An arginine projects from a helix of the target, a bacterial AP endonuclease, next to a glycine that leaves the backbone exposed. The starting binder, a 122-residue nanobody, sits over this pair. All structures and changes in binding described here come from computational prediction, and none has been measured.

Target sequence: MVSYCMPRARIPLLVNVPYPSVRSNIERMMALEVGVEVFVSNNLIDEIDLDEAKRVGQELRGRAIPCTLHAPYMDLSPGGVDRKVVEISRDRLKRAIEIANLMEARGIVCHPGYDRWRFGGHEQLWLDNSVETWGQVLKEADKGLLVMVENIFEEEPATLLSLLGHFKDRLWYCFDSGHFNLFSKLPVEEWLVPLKDHLREFHLHDNHGRSDEHLPIGRGSFPFRELRQFLQRLPDIVCVAEIANEEMVIDAIKSARAYLT

Starting nanobody: QVQLQESGGGLVQAGGSLRLSCAASGNISSNSLMGWYRQAPGKEREFVASIFYDGTAFYADSVKGRFTISRDNAKNTVYLQMNSLKPEDTAVYYCAVFQPRGRRRWDYDTYWGQGTQVTVSS

Backbone model:
Amino acid sequence: MVSYCMPRARIPLLVNVPYPSVRSNIERMMALEVGVEVFVSNNLIDEIDLDEAKRVGQELRGRAIPCTLHAPYMDLSPGGVDRKVVEISRDRLKRAIEIANLMEARGIVCHPGYDRWRFGGHEQLWLDNSVETWGQVLKEADKGLLVMVENIFEEEPATLLSLLGHFKDRLWYCFDSGHFNLFSKLPVEEWLVPLKDHLREFHLHDNHGRSDEHLPIGRGSFPFRELRQFLQRLPDIVCVAEIANEEMVIDAIKSARAYLT
Amino acid sequence: QVQLQESGGGLVQAGGSLRLSCAASGNISSNSLMGWYRQAPGKEREFVASIFYDGTAFYADSVKGRFTISRDNAKNTVYLQMNSLKPEDTAVYYCAVFQPRGRRRWDYDTYWGQGTQVTVSS
């Protein structure tokens, strides 16, 4: 068979921006030709004015700026065992989805709340609790909103694949290259092949395999060459250049754009 | 391929009106967004107004109530009616078309016109 690598339109490139900074950065985003992944922090989620969020979404839409959200995650445990912590986690996720709906975002990225320290050897317990949580949370998502889970501490794809399999065509996957580089026990291809049909977003950043440095692409040890071959075959994805501070924004965008072209 | 032709710029006194037009050639999607941007000397290009094929319109706060965007889909033409003009409105005005590559509005090809000068004297 001849190559299936078809000519492809430029993959949309986004940058992470905290919710309070989105409106004041719209003109800069346009100048840099990037979209935005809006971080909704634990500290702000109850204070966000819903009418303002809708207006921000309209401003982005009217300028053809791609928009995704990142849900709060600190102290949350969607697959946890403590009923009160799980109830709070569900409430926070539903609220974040409500904001994503109002902003007319493409999707929202959520942490799954798995780690081997708490749930190693008890994966079924985490899975059962997670299936209950995501079964409730997904009901709040508008049609077409991509609700995604992101790899954080996972050593292999099986954990998230099991969860995603319960929600075919309703729950999607975001690959984080930096988290992969810290925790994976598998090569990139072995990780991504089982998840390929669930992939809708990539968080791109680098590190040296020891800490979550959030370096620009190519400044650490993540195998971006292997990932590039995979990216070129995927339809309907976006990439977020994740950065640690504002001083690196331009450099991170340049590195990501060169990588993606 | 989309090509854009702007017209209607010029010199006008404060409080006056101008109407900009931008005709687009080529195949224009029913999901396209057409709009106007402006750039004053020494400043970044800024959003003015945009309009979807279905007539849904958006405005910058600085022009809301004074400017009206419209489009004629049969002619593939977007218009900007600018009333109550102020010296701060002086800029080069650019037409833009954002054409979706597929069915989704997040993946656009962007086309720009050459710009037309608007000068508002005090």

The arginine is the target's Arg61, and the glycine is Gly62. The nanobody's CDR1 and CDR2 loops cover this region, while CDR3 extends to target loops carrying Arg10 and Glu104. Numbering is sequential along each chain and follows no antibody scheme. Every edit is made to the nanobody, and each variant is compared with the working design, the best one so far.

## Variant 1

Following the edits phenylalanine 52 to glutamate and arginine 104 to tyrosine, the nanobody is predicted to bind more tightly. In CDR2, Phe52 rests against the target's Arg61, whereas Glu52 complements its charge with a salt bridge. In CDR3, Tyr104 settles against the target's Asp236, which the arginine only grazes. The pose shifts, adding contacts with the target's Ser3 and Pro7. Either edit could be responsible, and both enter the working design.

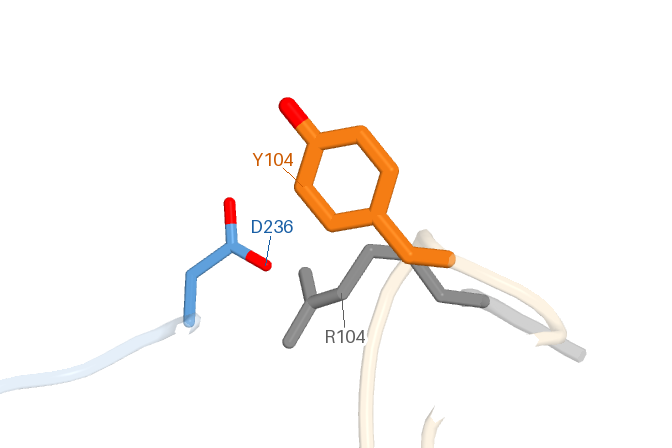
Arginine 104 to tyrosine near the target's Asp236, with the old side chain in gray, the new one in orange and the target in blue. Only one of the repeated predictions is pictured each time, with dashes for its possible hydrogen bonds; the text follows the consensus of the predictions, so the two can differ.

## Variant 2

Arginine 101 to aspartate with arginine 105 to alanine leaves a weaker predicted binder. In CDR3, Arg101 hydrogen-bonds to the backbone of the target's Arg10, and Arg105 forms a salt bridge with the target's Glu104. Neither replacement keeps a steady contact, and the pose shifts. Aspartate might seem a good match for Arg10, but it may be too short to reach. Neither edit is kept.

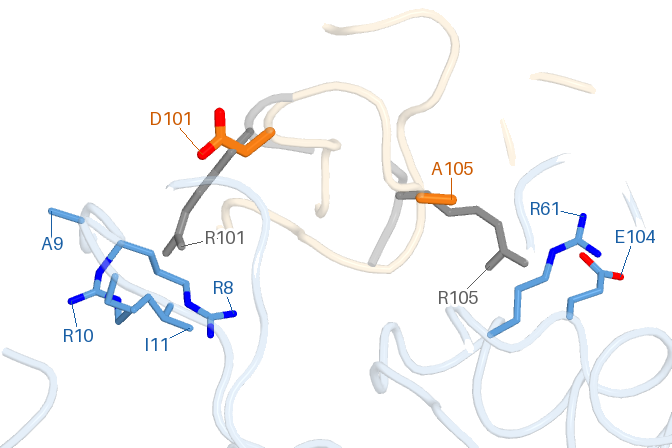
Arginine 101 to aspartate and arginine 105 to alanine, with the target's Arg10, Arg61 and Glu104.

## Variant 3

One would expect the variant carrying phenylalanine 58 to asparagine and arginine 105 to proline to bind more weakly. In CDR2, Phe58 lies across the target's Gln58, Arg61 and Gly62. The variant docks differently, with Asn58 hydrogen-bonding to the backbone of the target's Ala31 and Pro105 meeting the target's Ala244 and Asn245. Losing the ring or constraining CDR3 with proline may disfavor the earlier pose. The working design stands.

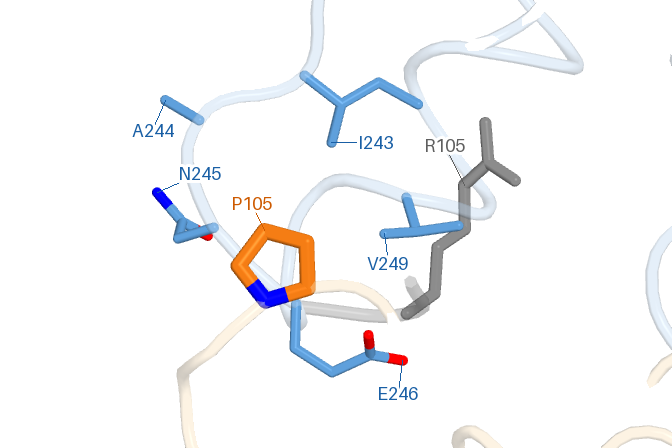
Arginine 105 to proline near the target's Ala244 and Asn245, with the old binder laid onto the new pose.

## Variant 4

With phenylalanine 58 to tyrosine and phenylalanine 98 to histidine, the nanobody is predicted to bind more tightly. Tyr58 covers the same target residues as Phe58, and His98 in CDR3 remains against the target's Ala64. The pose shifts, giving up the contacts with the target's Ser3 and Pro7. Both edits keep a ring while adding polarity, but the contacts do not explain the gain. Both are carried forward.

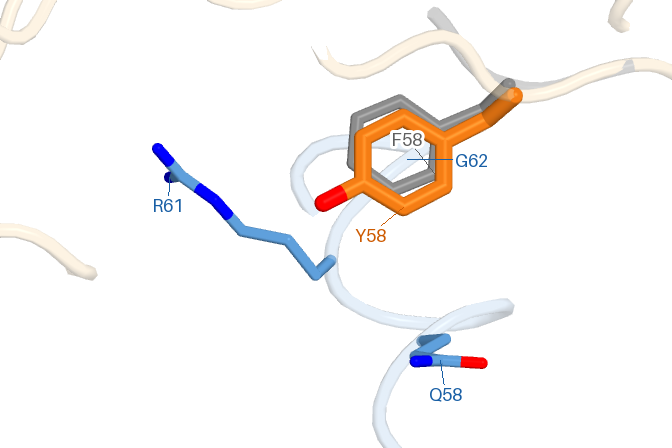
Phenylalanine 58 to tyrosine beside the target's Gln58, Arg61 and Gly62.

## Variant 5

Histidine 98 to tyrosine with arginine 101 to leucine lowers the predicted affinity. Tyr98 still meets the target's Ala64. Leu101 touches the target's Ala9, but its hydrocarbon side chain cannot donate a hydrogen bond, and the link to the backbone of the target's Arg10 disappears. That may cost more than is gained by removing a like-charge pairing. Both edits are dropped.

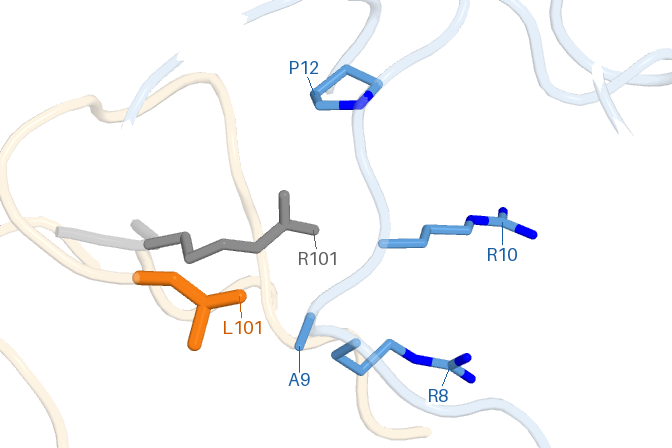
Arginine 101 to leucine near the target's Ala9 and Arg10.

## Variant 6

One would expect the variant with tyrosine 58 to aspartate and arginine 101 to lysine to bind far more weakly. Lys101 preserves the hydrogen bond to the target's Arg10 backbone. Asp58 trades the ring's broad contact for a salt bridge with the target's Arg63, and framework Tyr37 leaves the target's Met30. The new charge pair seems a poor substitute for the ring, although the lysine may also contribute. The working design is unchanged.

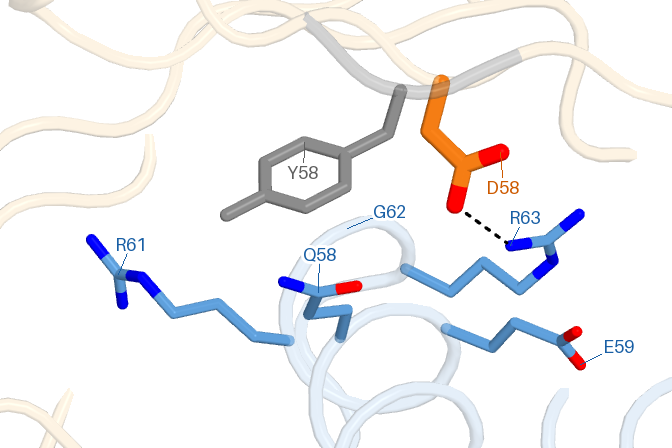
Tyrosine 58 to aspartate among the target's Gln58, Arg61, Gly62 and Arg63.

## Variant 7

After tyrosine 58 to serine and arginine 101 to tyrosine, the nanobody is predicted to bind much less tightly. Tyr101 lies against the target's Arg10 and keeps the backbone hydrogen bond, while little Ser58 reaches only the target's Gly62. The shifted pose adds a salt bridge between the nanobody's Asp107 and the target's Arg106. Suspicion again falls on the missing ring at 58, and neither edit is retained.

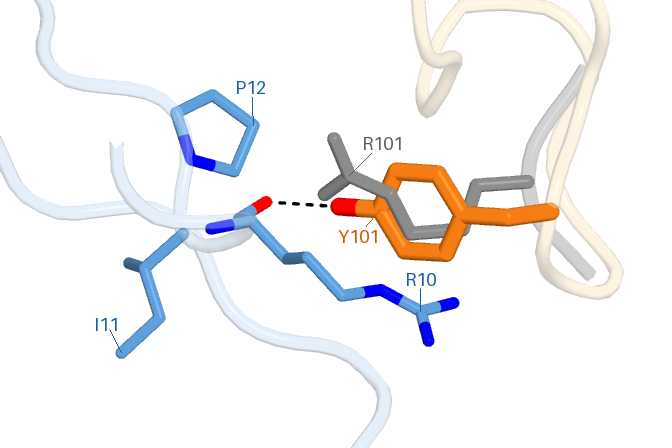
Arginine 101 to tyrosine beside the target's Arg10, Ile11 and Pro12.

## Variant 8

Histidine 98 to valine with threonine 110 to aspartate yields a weaker predicted binder. Val98 stays against the target's Ala64. In CDR3, Thr110 only brushes the target's Arg8, whereas Asp110 forms a salt bridge with it and a backbone hydrogen bond with the target's Met6. The pose shifts and the nanobody's Asp107 leaves the target's Pro12, but the contacts offer no clear reason for the decline. The edits are discarded.

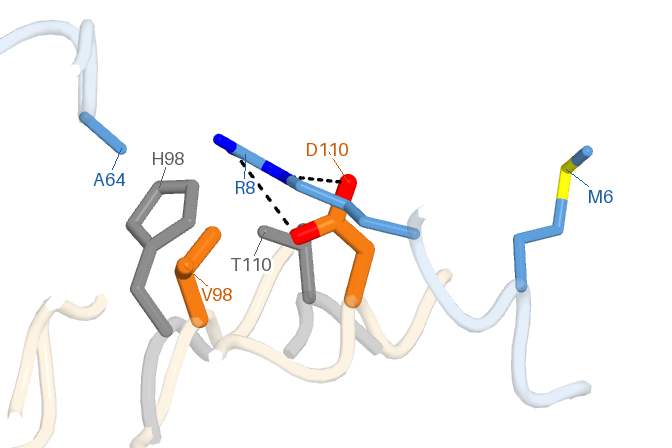
Threonine 110 to aspartate and histidine 98 to valine, with the target's Met6, Arg8 and Ala64.

## Variant 9

The variant combining serine 50 to asparagine and tryptophan 106 to lysine would be expected to bind more weakly. Like Ser50 in CDR2, Asn50 hydrogen-bonds to the backbone of the target's Gly62. In CDR3, Trp106 contacts the target's Arg61 and Glu104. Lys106 forms a salt bridge with that glutamate but brings positive charge close to the arginine, which, along with the lost ring surface, may offset the benefit. Neither edit is adopted.

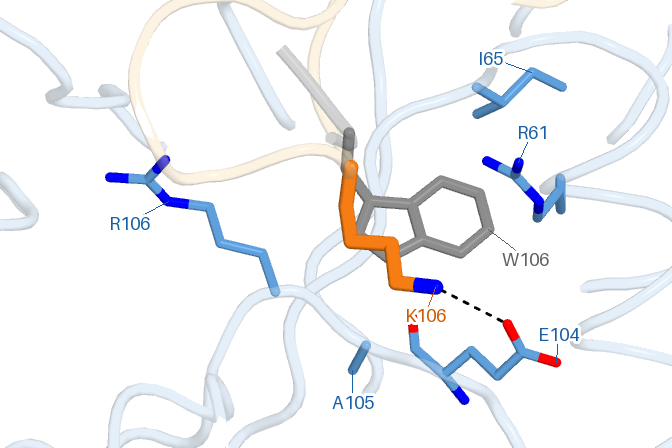
Tryptophan 106 to lysine near the target's Arg61, Glu104 and Arg106.

## Variant 10

Following serine 50 to asparagine and glutamate 52 to asparagine, predicted binding is far weaker. Asn50 again keeps its hydrogen bond, but neutral Asn52 loses the salt bridge and scarcely reaches the target's Arg61. The nanobody's Tyr58 also slips off that arginine as the pose shifts. The larger drop than in variant 9, which shares Asn50, suggests that the acid at 52 matters. The working design keeps Ser50 and Glu52.

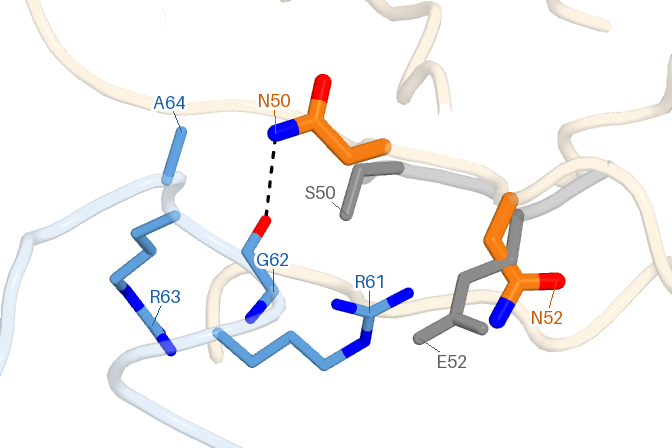
Serine 50 to asparagine and glutamate 52 to asparagine, with the target's Arg61 and Gly62.

## Variant 11

Leucine 33 to phenylalanine with tyrosine 104 to phenylalanine leaves a far weaker predicted binder. Leu33 in CDR1 fits against the target's Gly62 and Ala64, whereas Phe33 meets the target's Arg61 instead. Phe104 contacts the target's Leu146 and Asp236, where Tyr104 now only skims the surface. The ring at 33 may be too bulky for leucine's place, though the lost hydroxyl at 104 could also count. Both edits are set aside.

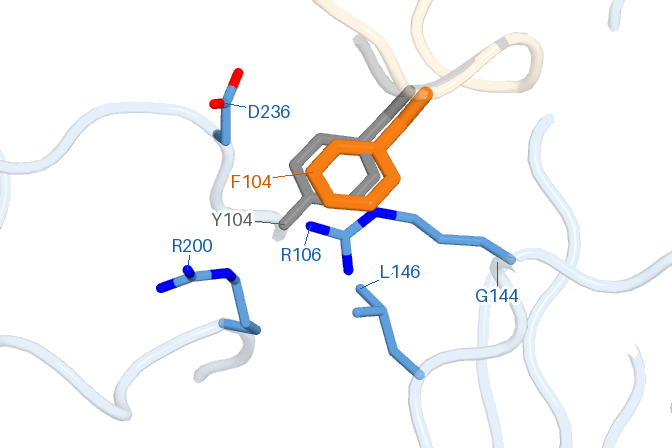
Tyrosine 104 to phenylalanine near the target's Leu146 and Asp236.

## Variant 12

One would expect the variant with tyrosine 104 to tryptophan and arginine 105 to lysine to bind about as tightly as the working design. Trp104 spreads over the target's Gly144, Leu146 and Asp236. Arg105 by now makes only glancing contact with the target's Arg61. Lys105 forms a salt bridge with the target's Glu104 but approaches that arginine's like charge, so gains and costs may cancel. The edits are not carried forward.

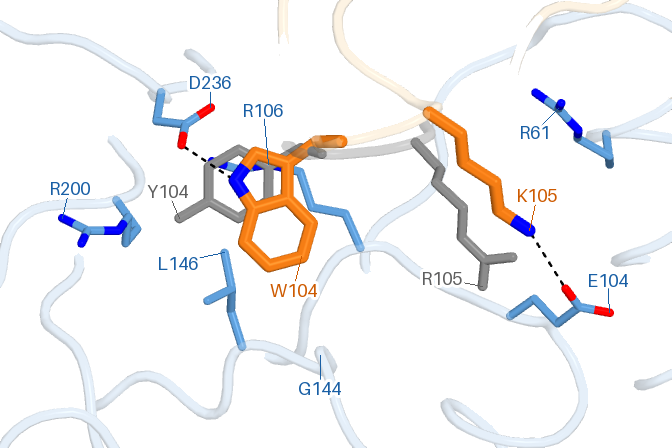
Tyrosine 104 to tryptophan and arginine 105 to lysine, with the target's Arg61, Glu104, Leu146 and Asp236.

## Variant 13

With asparagine 31 to tyrosine and tyrosine 58 to histidine, the nanobody is predicted to bind about as well as before. Asn31 in CDR1 hardly reaches the target's Arg61, and Tyr31 finds no steady partner. In a shifted pose, His58 touches only the target's Gly62. Ser58 does the same in a variant that fares far worse, hinting that a ring matters more than the breadth of its contacts. The working design stays.

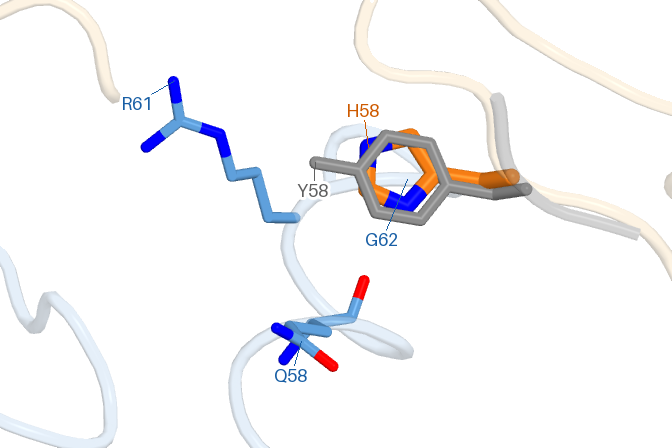
Tyrosine 58 to histidine beside the target's Gln58, Arg61 and Gly62.

## Variant 14

Tyrosine 58 to asparagine with tyrosine 104 to asparagine weakens predicted binding. Asn58 touches the target's Gly62 and hydrogen-bonds to its Arg63 and the backbone of its Gln58. Asn104 rests against the target's Arg106 as the pose shifts. The new hydrogen bonds apparently fail to compensate for the missing aromatic side chains, and neither edit is kept.

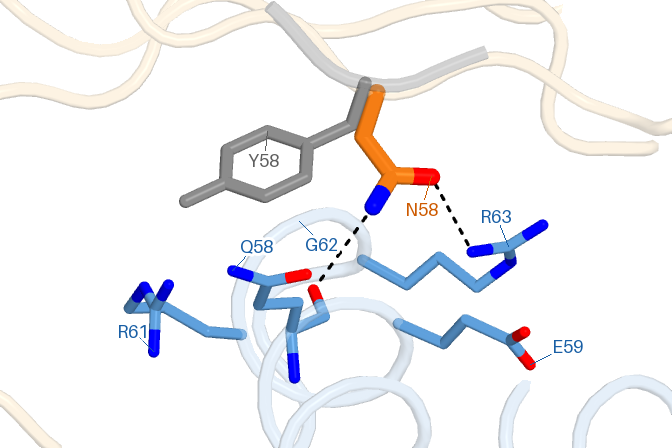
Tyrosine 58 to asparagine among the target's Gln58, Gly62 and Arg63.

## Variant 15

One would expect the variant with arginine 105 to serine and aspartate 107 to alanine to bind more tightly. Ser105 replaces a marginal contact with backbone and side-chain hydrogen bonds to the target's Asp236. Ala107 keeps the contact with the target's nonpolar Pro12 without placing a charge there.

The pose shifts, and Trp106 leaves the target's Arg61 and Glu104. Meanwhile, the nanobody's Arg103 hydrogen-bonds to the backbone of the target's Gln232 and Leu234, and Tyr104 nestles among the target's Ala9 to Pro12, Asp236 and Ile237. The smaller side chains may together allow this seating of CDR3. Both join the working design.

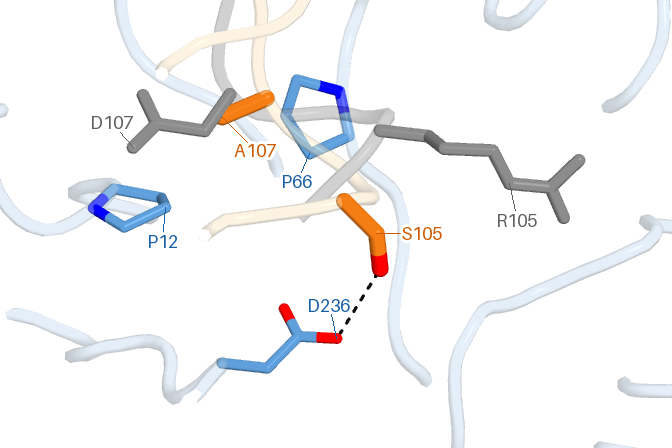
Arginine 105 to serine and aspartate 107 to alanine near the target's Pro12 and Asp236, with the old binder laid onto the new pose.

## Variant 16

Following leucine 33 to tryptophan and tyrosine 104 to valine, the nanobody is predicted to bind far less tightly. The variant cannot be placed reliably on the target, so its contacts are unknown. Tryptophan may crowd the target's Gly62 and Ala64, and valine is probably too small to fill the space that Tyr104 occupies. Neither edit is retained.

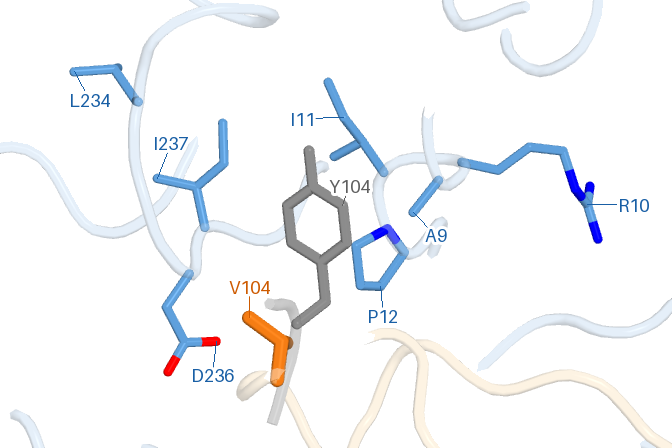
Tyrosine 104 to valine near the target's Ala9 to Pro12, Asp236 and Ile237, with the variant laid onto the earlier design's pose.

## The resulting design

Variant 15 is the best overall, carrying Glu52, Tyr58, His98, Tyr104, Ser105 and Ala107. It is predicted to bind far better than the starting nanobody, and its interface is modelled with confidence.

Final sequence: QVQLQESGGGLVQAGGSLRLSCAASGNISSNSLMGWYRQAPGKEREFVASIEYDGTAYYADSVKGRFTISRDNAKNTVYLQMNSLKPEDTAVYYCAVHQPRGRYSWAYDTYWGQGTQVTVSS

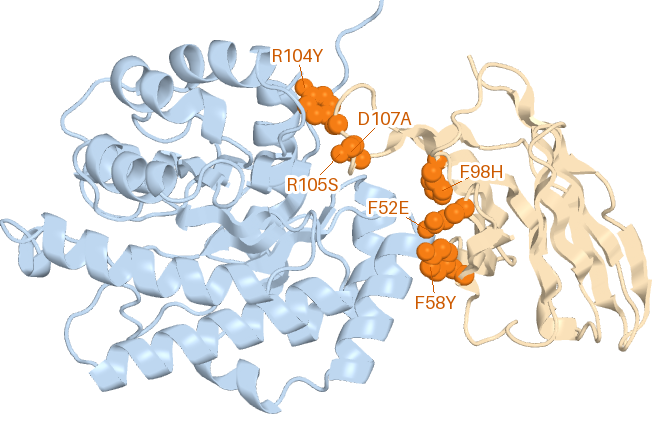
The final complex, with the target in pale blue, the binder in pale orange and the side chains that differ from the start as orange spheres.

## What the target favors

Because the edits come in pairs, preferences at single positions remain inferences. Around the target's Arg61 and Gly62, the predictions favor an acid at nanobody position 52, an aromatic ring such as tyrosine at 58 and serine at 50 to hydrogen-bond to the exposed backbone. Leu33 and His98 cover the target's Ala64, while framework Tyr37 and Phe47 meet its Met30 and Arg63.

In CDR3, the predictions favor tyrosine at 104 between the target's Arg10 and Asp236 loops, a small hydrogen-bonding residue at 105 and a small nonpolar one at 107. Arg103 engages the target's backbone, and Trp106 lies against its Ala105 and Arg106. Arg101 is worth keeping despite the neighboring target Arg10, since every variant replacing it fares worse.

The predictions disfavor bulky rings at 33, small polar residues at 58 and loss of the charge at 52 or the ring at 104. An added salt bridge is not sufficient on this surface, as the variants introducing one at 58, 106 or 110 are all predicted to bind more weakly.